Student: The target is a PPPDE domain-containing protein from leotiomyceta, possibly just one domain: MSRYSFSIITYDRGERWDAPTKKKPYHWAFFLQTSTTSNVGHAFQLRGMPGAFYYSGEEAVDVSKSGSKNGQLEVGSVPVEKYERFKQLLRAVPIDNVESSRWNCQNWSLAALDWLRAEGFIAEEYPNNVIQYWLREDQ

The starting binder is a nanobody, numbered sequentially along its chain: DVQLQASGGGSVQAGGSLRLSCVASQNLSSNVEMGWYRQVPGSQRERVALIMGPLKWYAGSVEGRFTISRDNAKNSIYLQMNNLKPEDSAVYYCRALLDRDYWGQGTQVTVSS

Modelled complex:
């Protein structure tokens, strides 16, 4: 294997308490599949809540075991020899912890995608608005 | 107007495999969003798998078991469905999004335990 498959996984967080017919924004996680025969790999995601977001780096996961997984979008790949560069880029993505901000894990992910796209890890013809459309909550 | 014809459904036991086919009546660019949806009676139609150029999306319930693919020479998309479960039983519809939605007639998949 010369490249890790790169996906965005969305997780359903249920409905808004103040608007029961509307879903909470999905949680997004990046996933690099490291096994050719299983759903095992590394996840990369923002954790916490507004005002207290944090990024804990690489997480070993088996994505087949999540009950809240909504979907998975394959968006590109990362050369194995560039895996440390991929992690370095994600560590550097700014986190906005202004509590009154509407900024969330999806904003972090979209900013990260811009940097990853510049490295050639993302399919070039598919900008952030296409990805957002495919991962939207109102499907 | 584009017409889509879905086929390949049937009955299988749990753990089995099926391959669905959807043939378009005319050539469609690989950048046209196409995909598979499914519906059980009494429920809304749900997205199963989508394809547009190099992008592929899968519902969480089918990821790792289903594979969507496109063969432009045959004006077709496919859904390879492995390790089928009773909860995969539904009518599967093919869709293409151009100036509007175009839907196939559907093909029944039935998975018995």
């Amino acid at each position: 294997m010369s490249r890790y498959s790169f996906s965005i996984i969305t997780y359903d967080r249920g409905e808004r308490w103040d608007a029961p017919t509307k879903k909470k924004p999905y949680h997004w996680a990046f996933f690099l599949q490291t096994s050719t025969t299983s759903n095992v790999g590394h996840a990369f995601q923002l954790r916490g809540m507004p005002g207290a977001f944090y990024y804990s780096g690489e997480e070993a996961v088996d994505v087949s075991k999540s009950g809240s997984k909504n979907g998975q979008l394959e968006v590109g790949s990362v050369p194995v020899e560039k895996y440390e560069r991929f992690k370095q880029l994600l560590r550097a993505v700014p986190i906005d912890n202004v509590e009154s901000s509407r900024w969330n894990c999806q904003n972090w992910s979209l900013a990260a995608l811009d940097w990853l796209r510049a490295e050639g890890f993302i399919a070039e013809e598919y900008p952030n608005n296409v990805i957002q459309y495919w991962l939207r909550e109102d499907q | 107007d584009v017409q889509l014809q879905a086929s390949g459904g049937g009955s299988v036991q749990a753990g089995g495999s099926l391959r669905l086919s959807c043939v378009a009546s005319q050539n469609l660019s690989s950048n046209v969003e196409m995909g598979w949806y499914r519906q059980v009676p009494g429920s809304q139609r749900e997205r199963v798998a989508l394809i547009m150029g190099p992008l592929k999306w899968y519902a969480g319930s089918v990821e790792g078991r289903f594979t969507i693919s496109r063969d432009n020479a045959k004006n077709s998309i496919y859904l390879q469905m492995n390790n089928l479960k009773p909860e995969d039983s539904a009518v599967y519809y093919c869709r293409a999004l151009l100036d509007r939605d175009y839907w196939g007639q559907g093909t029944q998949v039935t998975v018995s335990s």

Where do they meet?

Tutor: The binder's CDR2 region lies along a target strand, with backbone hydrogen bonds from Lys56, Tyr58 and Gly60 to the target's Glu74, Gln72 and Asn70. Several binder side chains surround the target's helical Trp134, and some reach its loop residue Tyr126. All structures and binding changes here are computed predictions, not observations.

Student: Does P54F make this a weaker binder?

Tutor: Not weaker; predicted to be far stronger, in fact. Pro54 in CDR2 rests against the target's Glu125 and Tyr126. Phe54 gives up Glu125 but keeps Tyr126 and adds a backbone hydrogen bond to it, plausibly because proline lacks the backbone NH that phenylalanine supplies. The binder's Lys56 also gains packing against Glu74. This mutant becomes the running best.

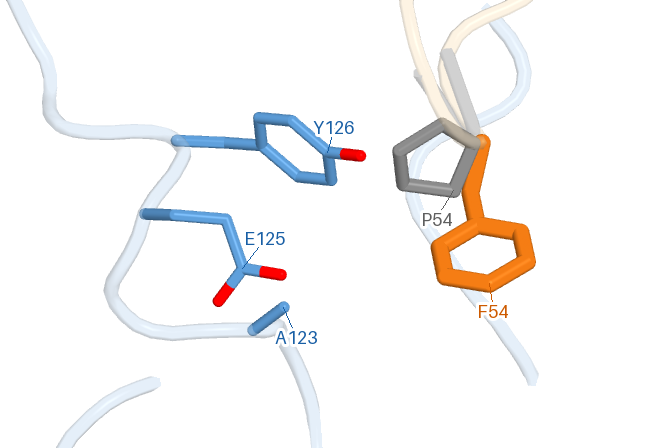
P54F near the target's Ala123, Glu125 and Tyr126, with the old side chain gray, the new one orange and target residues blue. Only one of the repeated predictions is pictured each time, with dashes for its possible hydrogen bonds; the text counts only contacts that most of the models share.

Student: Where does I51V/G53F land relative to the running best?

Tutor: Far below it in predicted binding. In CDR2, Ile51 only grazes the target's Trp134, and Gly53 its Tyr126. The mutant has no reliable placement. Replacing glycine may strain the turn, but the edits cannot be judged separately.

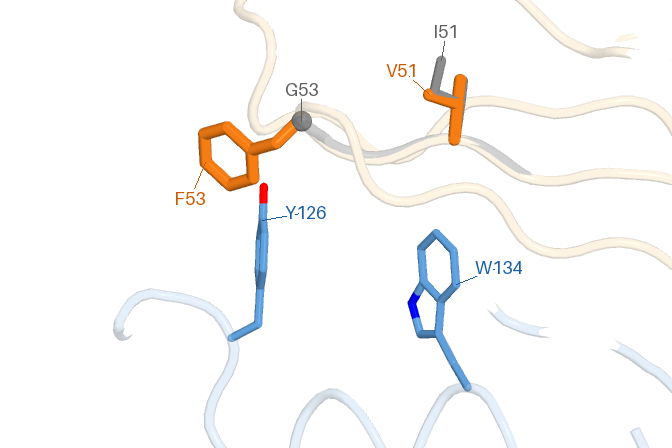
I51V/G53F laid onto the earlier pose, near the target's Tyr126 and Trp134.

Student: What does K56N do to complex formation?

Tutor: It is predicted to be strongly disfavoured. Lys56 bonds to the target's Glu74 through the backbone and packs against it. Asparagine is shorter and uncharged, which may suit that acidic neighbour less, and no dependable complex emerges.

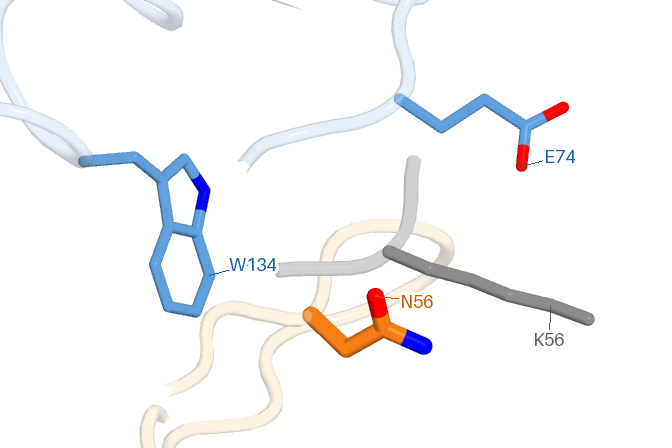
K56N near the target's Glu74 and Trp134.

Student: Does E33T/I51L weaken binding?

Tutor: Yes, greatly, by prediction. Glu33 in CDR1 hydrogen-bonds to and lies against the target's Trp134, which Ile51 just brushes. Threonine may be too short for that bond, though the docking becomes uncertain and either edit could be responsible.

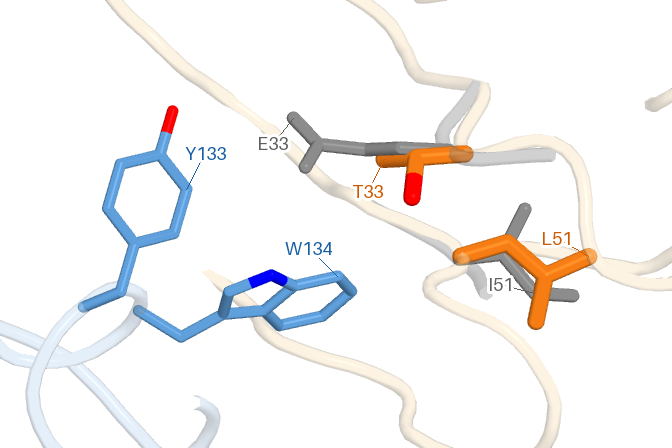
E33T/I51L laid onto the earlier pose, near the target's Tyr133 and Trp134.

Student: Where does N31M/F54P land?

Tutor: Far below the running best in the predictions, with no trustworthy pose. Asn31 in CDR1 has no lasting target contact. Restoring proline presumably forfeits Phe54's backbone bond to the target's Tyr126, which fits the P54F result, but Met31 may contribute too.

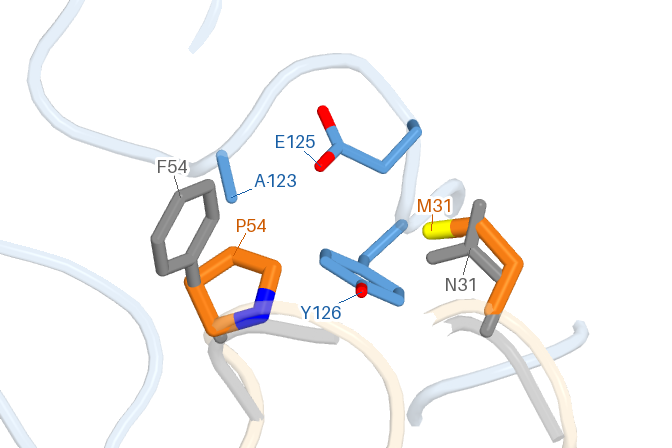
N31M/F54P near the target's Ala123, Glu125 and Tyr126.

Student: How does L50Y affect complex formation?

Tutor: It is predicted to be heavily disfavoured. Leu50 in CDR2 sits against the target's Trp134. Tyrosine's larger ring and polar hydroxyl may not fit there, although the mutant's placement is too uncertain to show a clash.

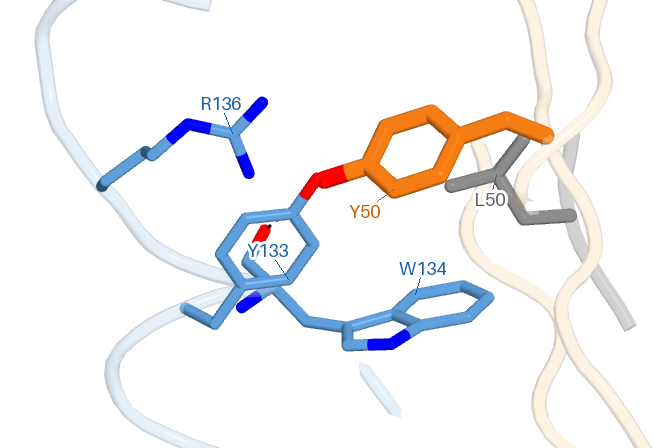
L50Y near the target's Tyr133, Trp134 and Arg136.

Student: Is K56M a weaker binder?

Tutor: Yes, predicted to be much weaker. Met56 keeps the backbone bond to the target's Glu74 but loses the packing against it. Methionine is nearly lysine's length, so the missing positive charge may matter, even though Lys56 shows no salt bridge.

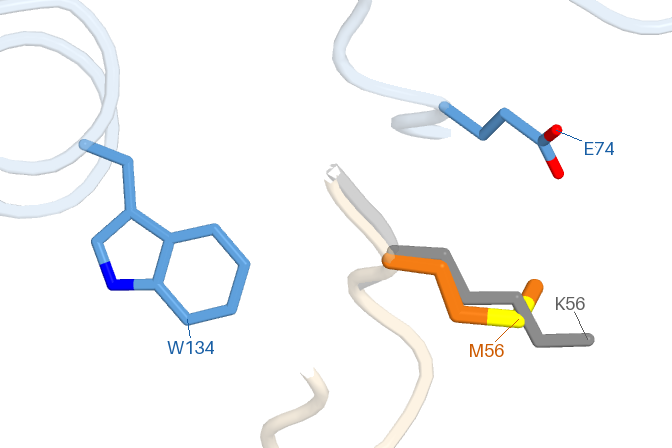
K56M near the target's Glu74 and Trp134.

Student: Where does E33F/W57F fall?

Tutor: Far below the running best in modelled binding, without a credible docking. Phe33 cannot make Glu33's hydrogen bond to the target's Trp134. Trp57 in CDR2 spans the target's Gly71, Gln72, Leu73 and Trp134, and a smaller ring probably covers less. Either loss could matter.

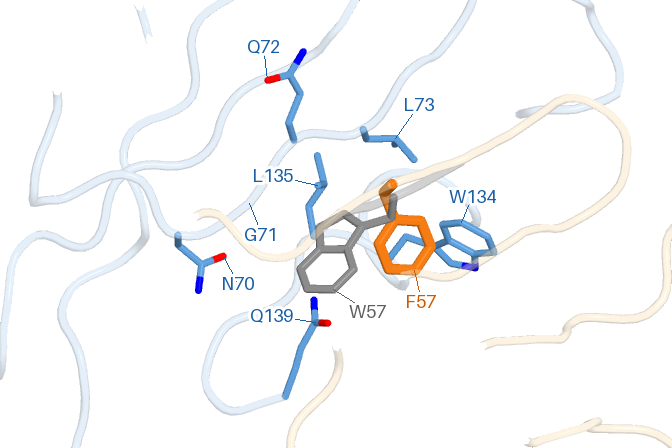
W57F laid onto the earlier pose, near target residues including Gly71, Gln72, Leu73 and Trp134.

Student: What happens to complex formation with L50F/Y58A?

Tutor: It is predicted to be strongly disfavoured, and the pose is unresolved. Phe50 may crowd the target's Trp134, as suspected for tyrosine. Alanine could still make Tyr58's backbone bond to the target's Gln72, but might support the strand less well. Neither edit is isolated.

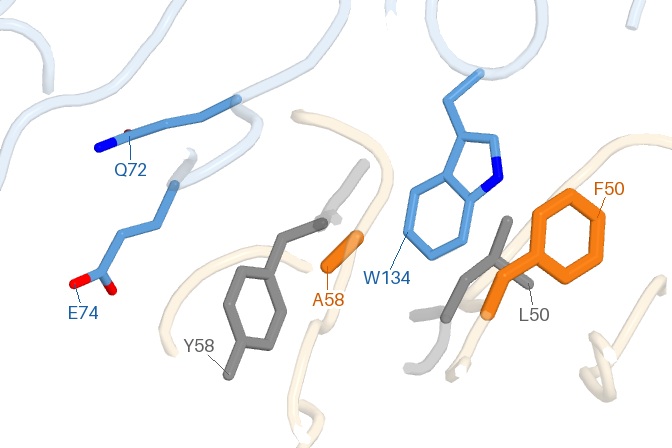
L50F/Y58A near the target's Gln72, Glu74 and Trp134.

Student: Does E33K weaken the binder?

Tutor: Yes, by a wide predicted margin. Lys33 still touches the target's Trp134, but the hydrogen bond disappears. Glutamate can accept a bond from tryptophan's ring NH and lysine cannot, which likely explains the drop. The binder's Arg47 no longer sits close to the target's like-charged Arg136, but that does not compensate.

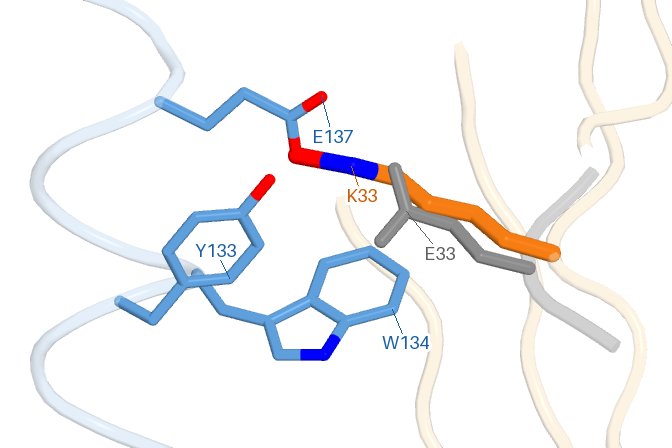
E33K near the target's Tyr133, Trp134 and Glu137.

Student: Where does L55M land?

Tutor: Above the running best in predicted binding, so it takes over. Both leucine and methionine at this CDR2 position contact the target's Leu73, Val75, Tyr126 and Trp134. The target's Tyr126 gains packing from Met52 and loses it from Phe54, and the Arg47–Arg136 proximity disappears. Flexible methionine may fit this hydrophobic patch better, but the contacts do not clearly explain the gain.

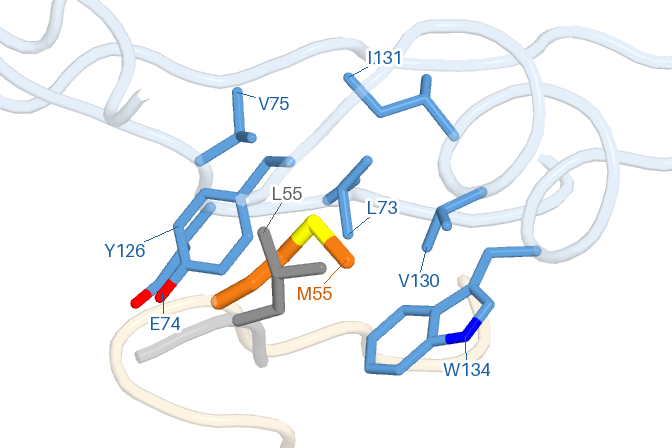
L55M near target residues including Leu73, Val75, Tyr126 and Trp134.

Student: What does G53V/W57L do to complex formation?

Tutor: It is predicted to be sharply disfavoured, with no settled pose. Branched valine may strain the turn where Gly53 skims the target's Tyr126, and leucine probably cannot match Trp57's reach from the target's strand to Trp134. Their shares are unknown.

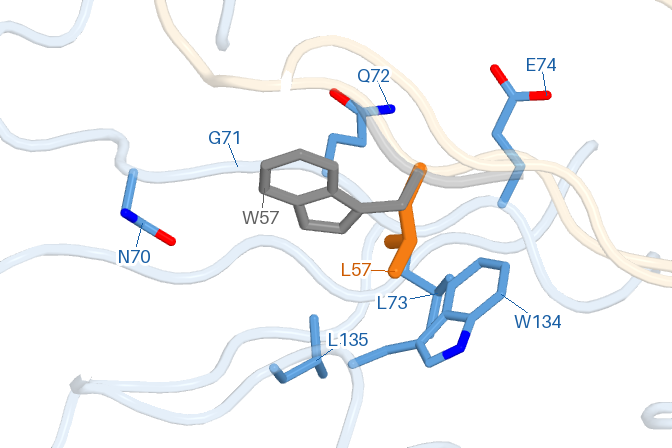
W57L laid onto the earlier pose, near target residues including Gly71, Gln72, Leu73 and Trp134.

Student: Does N31L/V32T make a weaker binder?

Tutor: No, a stronger one by prediction, and it becomes the running best. Neither original CDR1 residue touches the target steadily. Leu31 now leans on the target's Glu125, perhaps along its nonpolar stem, while Thr32 still makes no steady contact. The added packing is a plausible cause, but the gain belongs to the pair.

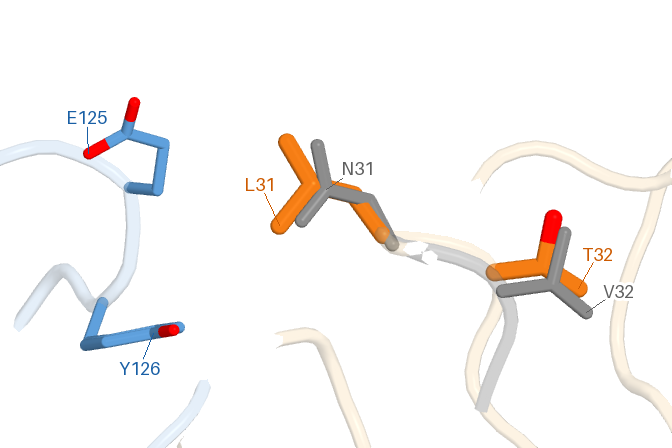
N31L/V32T near the target's Glu125 and Tyr126.

Student: Where does K56L land?

Tutor: Far below the running best, as computed. Lys56 holds its backbone bond to the target's Glu74, whereas the leucine mutant cannot be placed reliably. Like asparagine and methionine, leucine is neutral, again suggesting that positive charge helps here.

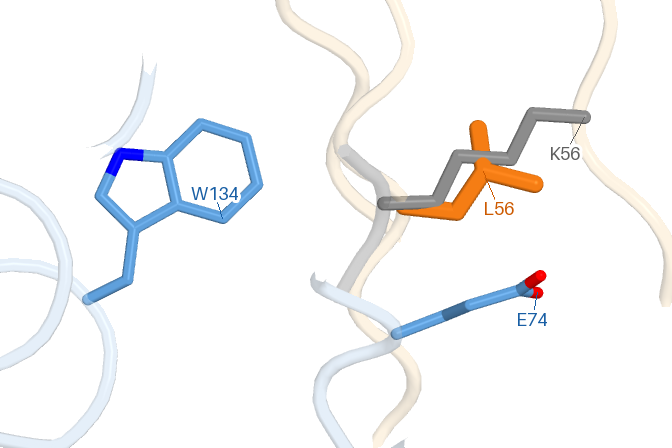
K56L near the target's Glu74 and Trp134.

Student: How does Y58P affect complex formation?

Tutor: It is predicted to be strongly disfavoured, with the binder's position left in doubt. Tyr58 pairs backbone to backbone with the target's Gln72. Proline has no NH to donate and fits strands poorly, so it probably disrupts that pairing.

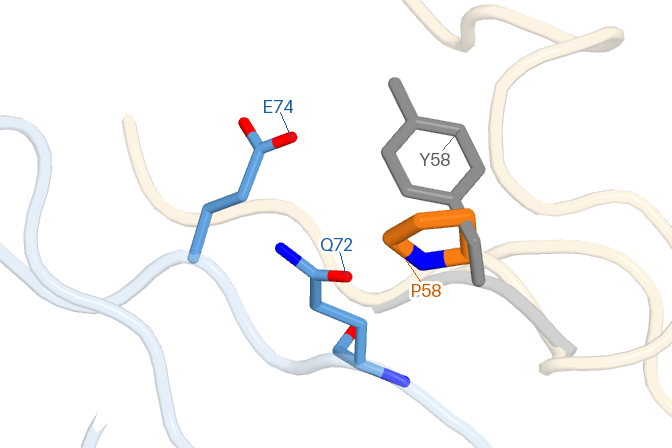
Y58P laid onto the earlier pose, near the target's Gln72 and Glu74.

Student: Which design is best overall?

Tutor: The one carrying N31L/V32T/P54F/L55M, which has a confidently modelled interface and is predicted to bind far better than the start: DVQLQASGGGSVQAGGSLRLSCVASQNLSSLTEMGWYRQVPGSQRERVALIMGFMKWYAGSVEGRFTISRDNAKNSIYLQMNNLKPEDSAVYYCRALLDRDYWGQGTQVTVSS

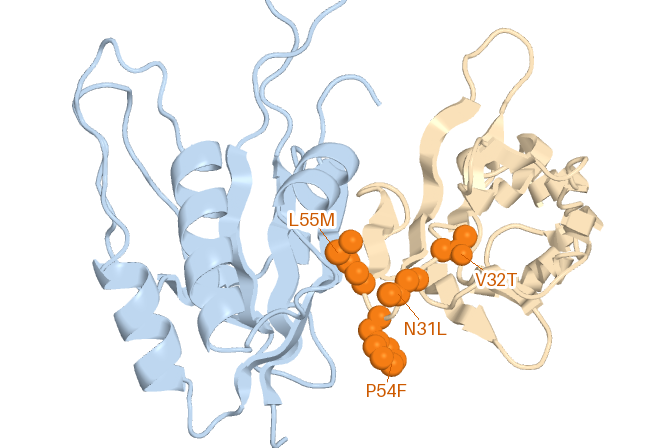
The final complex, with the target pale blue, the binder pale orange and side chains that differ from the start as orange spheres.

Student: So what does this target want from a binder?

Tutor: The predictions favour enclosing its Trp134 with a hydrogen-bond acceptor, Glu33, and nonpolar side chains: compact Leu50, flexible Met52 and Met55, and broad Trp57. They favour backbone pairing with its strand through Lys56, Tyr58 and Gly60, with lysine preferred at 56. At its Glu125–Tyr126 loop, they favour Phe54 with its backbone bond, and Leu31 together with Thr32. The framework's Arg47 and Glu63 add a hydrogen bond to the target's Trp134 backbone and a salt bridge to its Lys69, though neither is varied.

They argue against proline at 54 or 58, lysine at 33, neutral replacements at 56 and aromatic bulk at 50. Replacing Ile51 or Gly53, or shrinking Trp57, also looks risky, though that evidence comes only from paired edits.